Changing a nanobody against a bacterial plasmid stabilization system protein

The target was a bacterial plasmid stabilization system protein.

Target sequence: MSSSKFEIKVDPKASRDIKKLQYANPTVTKRIVKLIDSLSFNPYSGKHLKGKKQGCYSLRSGDYRIIYEVHSPQKVVHIIRIGHRKDIYR

Starting nanobody: QVKLEESGGGLVQAGGSLRLSCAASGRTILLPYMGWFRQTPGKERELVAAISYAGINIHYADSVKGRFTISRDNAKSTVYLQMNSLKPEDTAVYYCAAREFGESDLYWGPGTQVTVSS

Modelled complex:
Amino acid sequence: MSSSKFEIKVDPKASRDIKKLQYANPTVTKRIVKLIDSLSFNPYSGKHLKGKKQGCYSLRSGDYRIIYEVHSPQKVVHIIRIGHRKDIYR
Amino acid sequence: QVKLEESGGGLVQAGGSLRLSCAASGRTILLPYMGWFRQTPGKERELVAAISYAGINIHYADSVKGRFTISRDNAKSTVYLQMNSLKPEDTAVYYCAAREFGESDLYWGPGTQVTVSS
Repeated sequence: MSSSKFEIKVDPKASRDIKKLQYANPTVTKRIVKLIDSLSFNPYSGKHLKGKKQGCYSLRSGDYRIIYEVHSPQKVVHIIRIGHRKDIYR
Repeated sequence: QVKLEESGGGLVQAGGSLRLSCAASGRTILLPYMGWFRQTPGKERELVAAISYAGINIHYADSVKGRFTISRDNAKSTVYLQMNSLKPEDTAVYYCAAREFGESDLYWGPGTQVTVSS
């Protein structure tokens, strides 16, 4: 029984982000998908985003970032955006 | 489009083993989830096993836990189902299934028959 595992949900914006990245840079995308997979067991591994609403995090893969929320009562990690660090915080 | 093709089905005695394979092909393939469903006549397809891209998230139906093992080889874009201690109740058409990010619909293979004789 995997009661400690978080479910990964992907926002439509993040889905579009990952599809564009897969086309442009498949190698980076493979690393990002592995990191997203790991969030189910380690949801707090990213950097907490100061000045954002509670439970918002950023996980790094080279120059790329995964922006996500952790919803602890529901055991859900909600992937919000995926992109290059220069573009993703705007 | 993504194309899924199963192989490894057949006839086996109860207690025996089979290994199913499912190869994905098509344009750029990044399948965050792949899995196996099965269907007997007159019933809906049921999930048998699923595995995430890195293999960290694995699910099995209760009826197959301890007997079936799912794995994947991302370099070959292939998912496997090792079926041990087979029972007549495991007789079904086994379908490979996969989903891309952002897709609500599953891609399906054509299915492979597994028949377990008593």

All structures and outcomes here were computed, not measured.

The first design changed the starting nanobody, its parent, by I29Q, G55N and F101I. I29 and G55 had grazed target Q22 and D37 respectively, while F101 had rested against target V10, I18 and V33. With these changes, predicted affinity fell. No reliable pose emerged, but isoleucine may have fitted that hydrophobic patch less well than the ring.

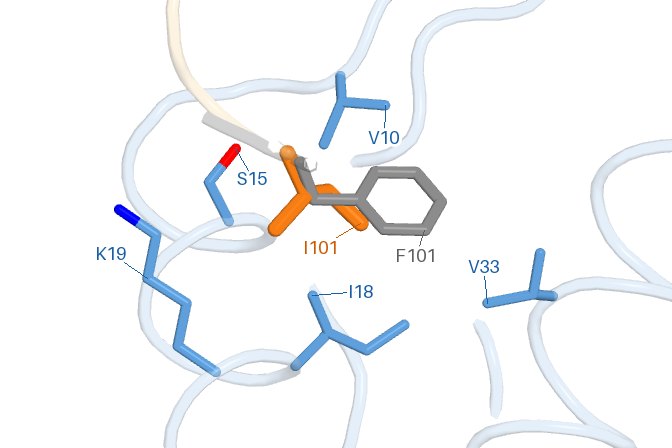
F101I beside target V10, I18 and V33, with the old side chain gray, the new orange and target residues blue. In every panel, a dashed line is a polar contact in that particular model; the discussion ignores those that don't recur across predictions.

The next design, also made from the start, carried S52N, A54Y and I56W. S52 and the A54 backbone had hydrogen-bonded to target D37, and I56 had lain against target D37, S38 and F41. Computed affinity worsened sharply. The binder could not be placed with confidence; larger side chains plausibly crowded the target helix.

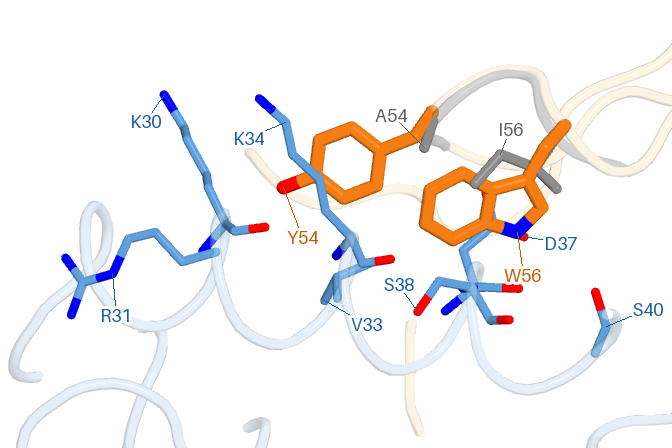
I56W and A54Y laid onto the parent's pose, near target K34, D37 and S38.

Y33W, I56M and F101L altered a faint contact with target I8, the packing around target F41 and the ring on the hydrophobic patch. This variant was predicted to associate less readily than the parent. Its pose was uncertain, leaving the cause open.

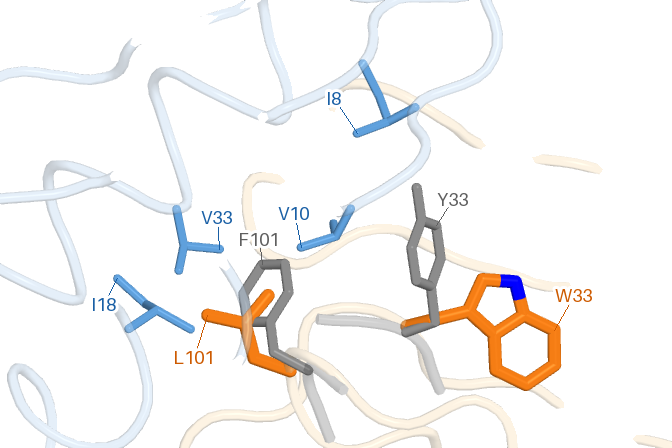
F101L and Y33W near target I8, V10, I18 and V33.

Next came L30T, P32F and A54T. L30 had touched target Q22, T29 and V33, P32 had lacked a steady partner, and A54 had sat against target K34 and D37. Modelled binding improved, and this design became the parent. T54 kept the backbone hydrogen bond to target D37 and added one from its hydroxyl, a good partner for a carboxylate. T30 only skimmed the target and F32 made no steady contact, while binder L31 gained packing against target Q22. The new hydrogen bond may have helped, though no change was tested alone.

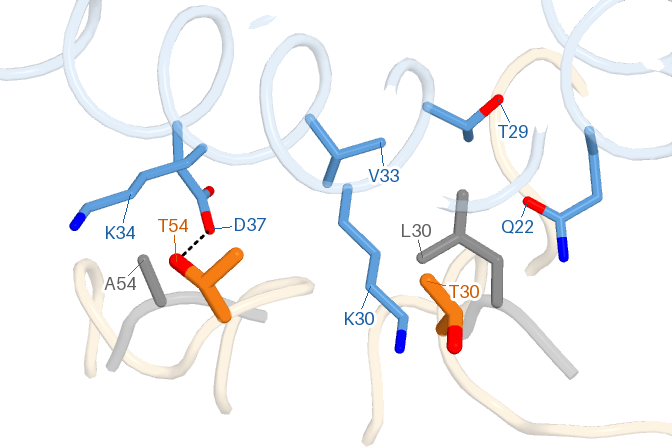
A54T and L30T near target Q22, V33, K34 and D37.

The new parent received I56H, F101V and E103Q. I56 had contacted target D37 and F41, F101 had nestled among target V10, S15, I18, I36 and I82, and E103 had formed a salt bridge with target K19. The variant was expected to bind far worse. No dependable pose was found, but valine's shorter reach and the lost charge were plausible causes.

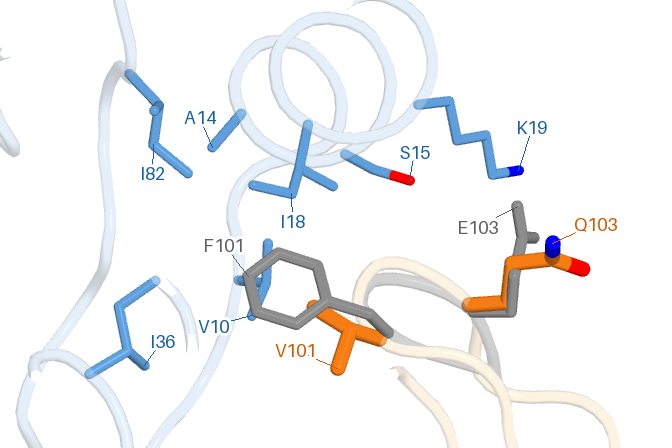
F101V and E103Q laid onto the parent's pose, near target V10, I18 and K19.

T28S and F101Y changed a residue that had brushed target Q22 and the ring in the hydrophobic patch. Predicted binding was much weaker than the parent's. The geometry was unresolved, although burying tyrosine's hydroxyl among nonpolar side chains could have been costly.

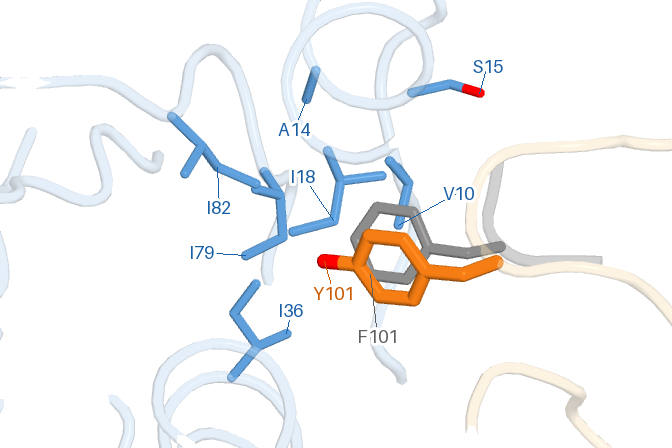
F101Y among target V10, I18, I36 and I82.

Another design combined S52K, I56E and E103Q, replacing the serine bonded to target D37, the isoleucine beside it and the glutamate paired with target K19. With these changes, computed affinity fell steeply. There was no trustworthy pose, but the target's D37 might have repelled a glutamate at binder position 56.

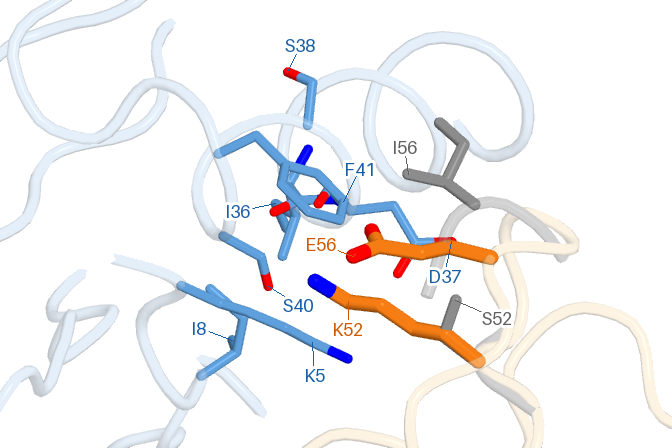
I56E and S52K laid onto the parent's pose, near target D37, S40 and F41.

L31D, E100L and F101L followed. L31 had leaned on target Q22, E100 had formed a salt bridge with target K19, and F101 had occupied the hydrophobic patch. Predicted affinity worsened greatly. No clear pose resulted; swapping a packed leucine for a charged aspartate was one possible cause.

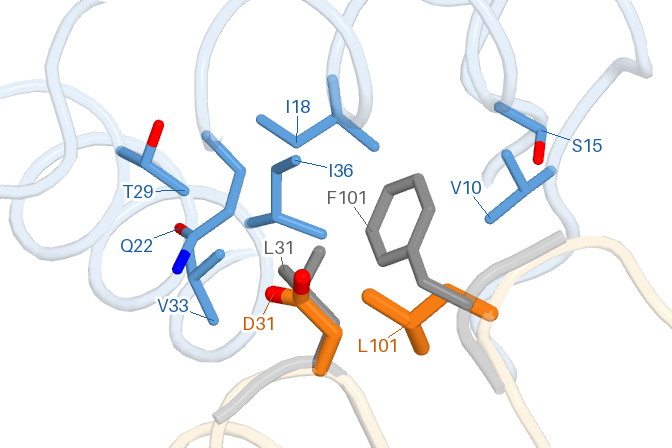
F101L and L31D laid onto the parent's pose, near target V10, I18 and Q22.

F101L was then paired with I29L, at a position that had made no steady contact. This variant was predicted to associate more readily than the parent, and replaced it. L101 packed against target V10 and I36, L29 still lacked a steady partner, and the backbone of binder Y53 gained a hydrogen bond to target D37. Leucine evidently could serve the hydrophobic patch, suggesting that its earlier losses depended on the surrounding sequence. Neither change could be credited alone.

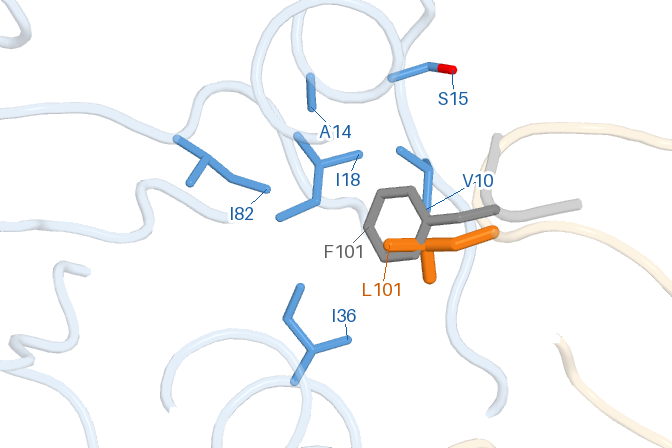
F101L among target V10, I18, I36 and I82.

This parent received S52F, Y53E and L101Y. S52 had bonded to target D37, Y53 had lain against target V33 and D37, and L101 had touched target V10 and I36. Modelled binding deteriorated severely. The pose was unreliable, but losing the serine's bond and bringing another acid toward target D37 were both likely penalties.

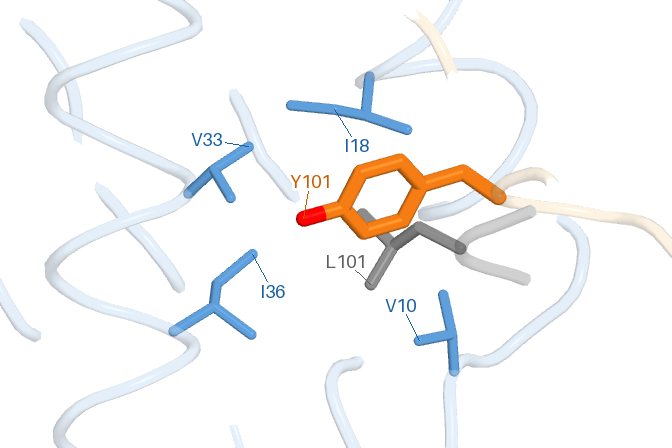
L101Y laid onto the parent's pose, near target V10, I18, V33 and I36.

S52N, I58D and L101I changed the same serine and leucine, plus an isoleucine that had grazed target K5. The variant was expected to bind far worse, and it had no convincing pose. Every design replacing S52 had fared badly, hinting that a small hydroxyl suited target D37, although other changes always came along.

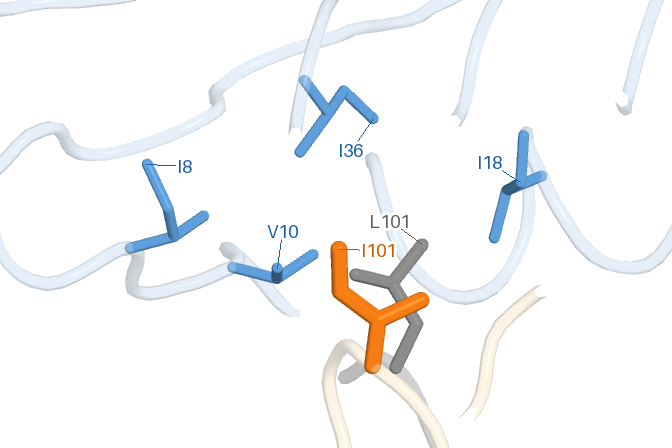
L101I laid onto the parent's pose, near target I8, V10, I18 and I36.

E100L, D105S and L106D all lay in CDR3. E100 had by now only brushed target K19, and the others had made no steady contact. Predicted binding was stronger than the parent's, and all three changes were carried forward. None of the new residues touched the target steadily, but the pose shifted: binder L29 gained packing against target P26 and K30, and T30 against target V33, while L31 left target Q22. Any benefit was probably indirect, since the changed residues' own contacts did not explain it.

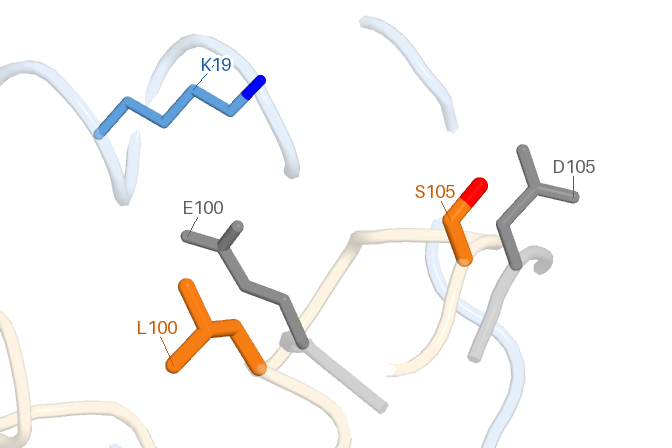
E100L and D105S, with target K19.

R27F and L29I came next, in CDR1. R27 had skimmed target Q22 and Y23, and L29 had fitted among target Q22, P26, T29 and K30. With this pair, computed affinity dropped sharply. The pose moved, neither new residue held a steady contact, and binder F32 lost packing it had acquired against target V33 and I36. Isoleucine branches nearer the backbone than leucine and may have fitted this site poorly.

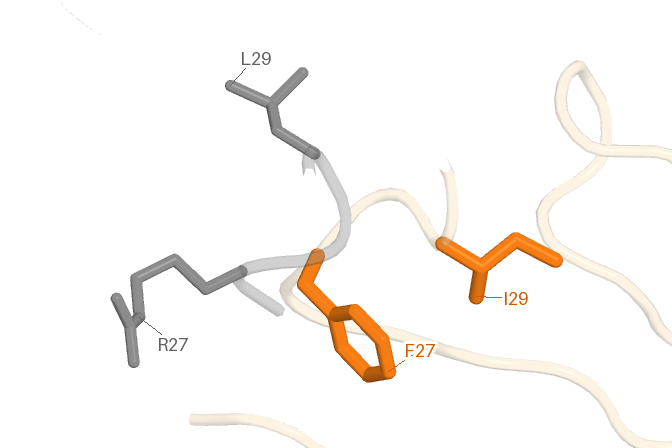
L29I and R27F, with the parent laid onto the new pose and no target residue close enough to draw.

L29V and N57W changed that leucine and an asparagine that had touched target K5 and hydrogen-bonded to target D37 and S40. Predicted affinity worsened greatly. V29 kept target P26 and T29 but lost Q22 and K30, while W57 lay against target K5 and F41 without the hydrogen bonds. Added aromatic packing apparently could not offset the lost reach and polar pairing.

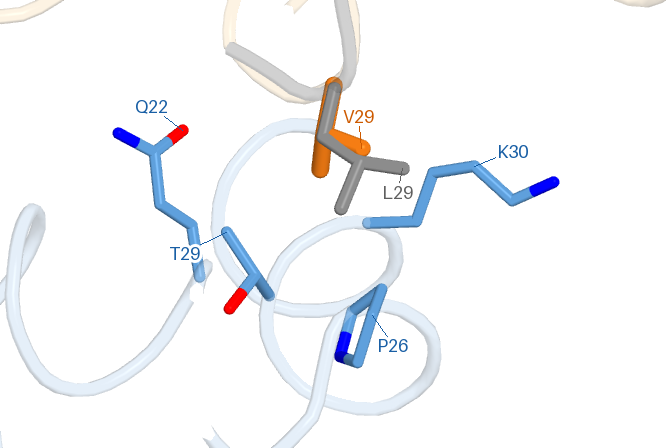
L29V beside target Q22, P26, T29 and K30.

Another design joined L29I with T30L and T54L. L29 had sat by target P26, T30 had touched target V33, and T54 had packed against target K34 and bonded to D37. The variant was predicted to associate far less readily than the parent. Its placement was uncertain, but losing the T54 hydroxyl may have contributed.

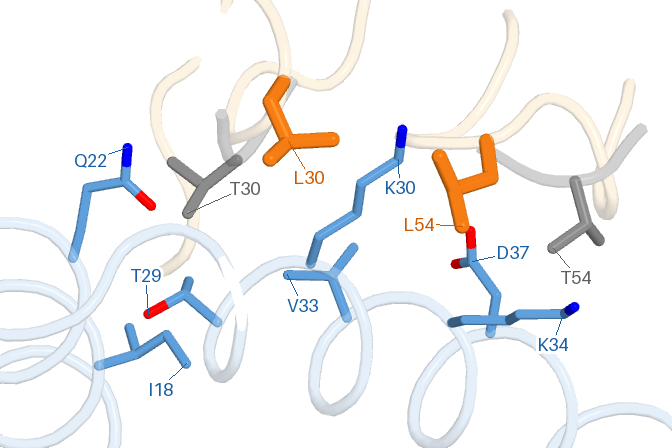
T54L and T30L near target V33, K34 and D37.

R27L, F32K and Y53E followed. R27 had lightly touched target Q22 and Y23, F32 had covered target I8, V33, I36 and D37, and Y53 had met target V33, K34 and D37. Modelled binding deteriorated severely. No pose was dependable; charged side chains were probably poor substitutes for rings on this partly nonpolar surface.

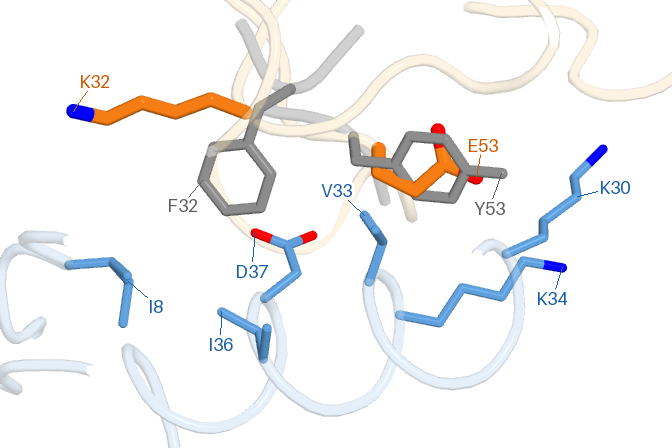
Y53E and F32K near target I8, V33, I36 and D37.

R27K, F32L and G102S changed the same arginine and phenylalanine, plus a glycine whose backbone had bonded to target S15. The variant was expected to bind far worse. K27 hydrogen-bonded to target Y23, but L32 had no steady contact, S102 met target K19 instead of bonding to S15, and binder L101 lost target V10. The losses seemingly outweighed the new bond.

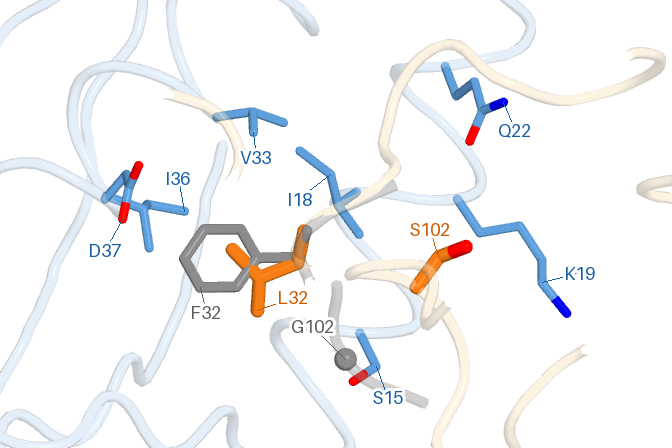
F32L and G102S near target S15, K19, V33 and I36.

The best design therefore carried I29L, L30T, P32F, A54T, E100L, F101L, D105S and L106D. Its predicted binding was far better than the start's, with moderate confidence in the modelled interface.

Final nanobody: QVKLEESGGGLVQAGGSLRLSCAASGRTLTLFYMGWFRQTPGKERELVAAISYTGINIHYADSVKGRFTISRDNAKSTVYLQMNSLKPEDTAVYYCAARLLGESSDYWGPGTQVTVSS

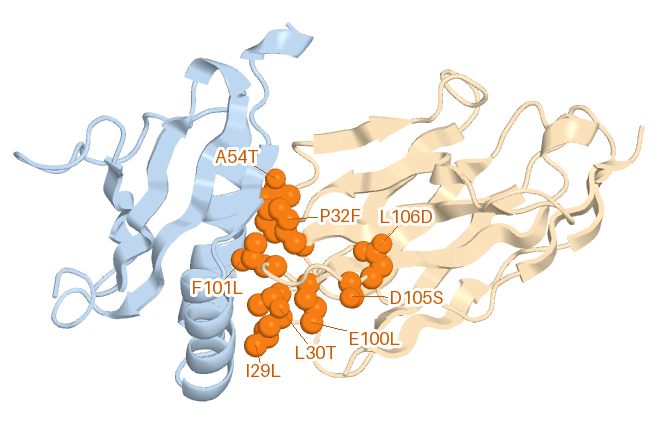
The final complex, with the target pale blue, the binder pale orange and side chains differing from the start as orange spheres.

The predictions favored a binder that surrounded target D37 with compact, neutral hydrogen-bonding side chains: S52, T54 and N57, the last also reaching target S40. Around these they favored hydrophobic packing, with F32 and Y53 over target V33, I56 against target F41, L29 beside target P26 and K30, and L101 on target V10, I18 and I36. Glycine at binder position 102 supplied a backbone bond to target S15.

They disfavored designs that brought extra bulk or charge near target D37, replaced the rings at binder positions 32 and 53, put isoleucine or valine in place of the packed L29, or placed isoleucine, valine or tyrosine at 101. Because changes always came in groups, each of these preferences remained an inference.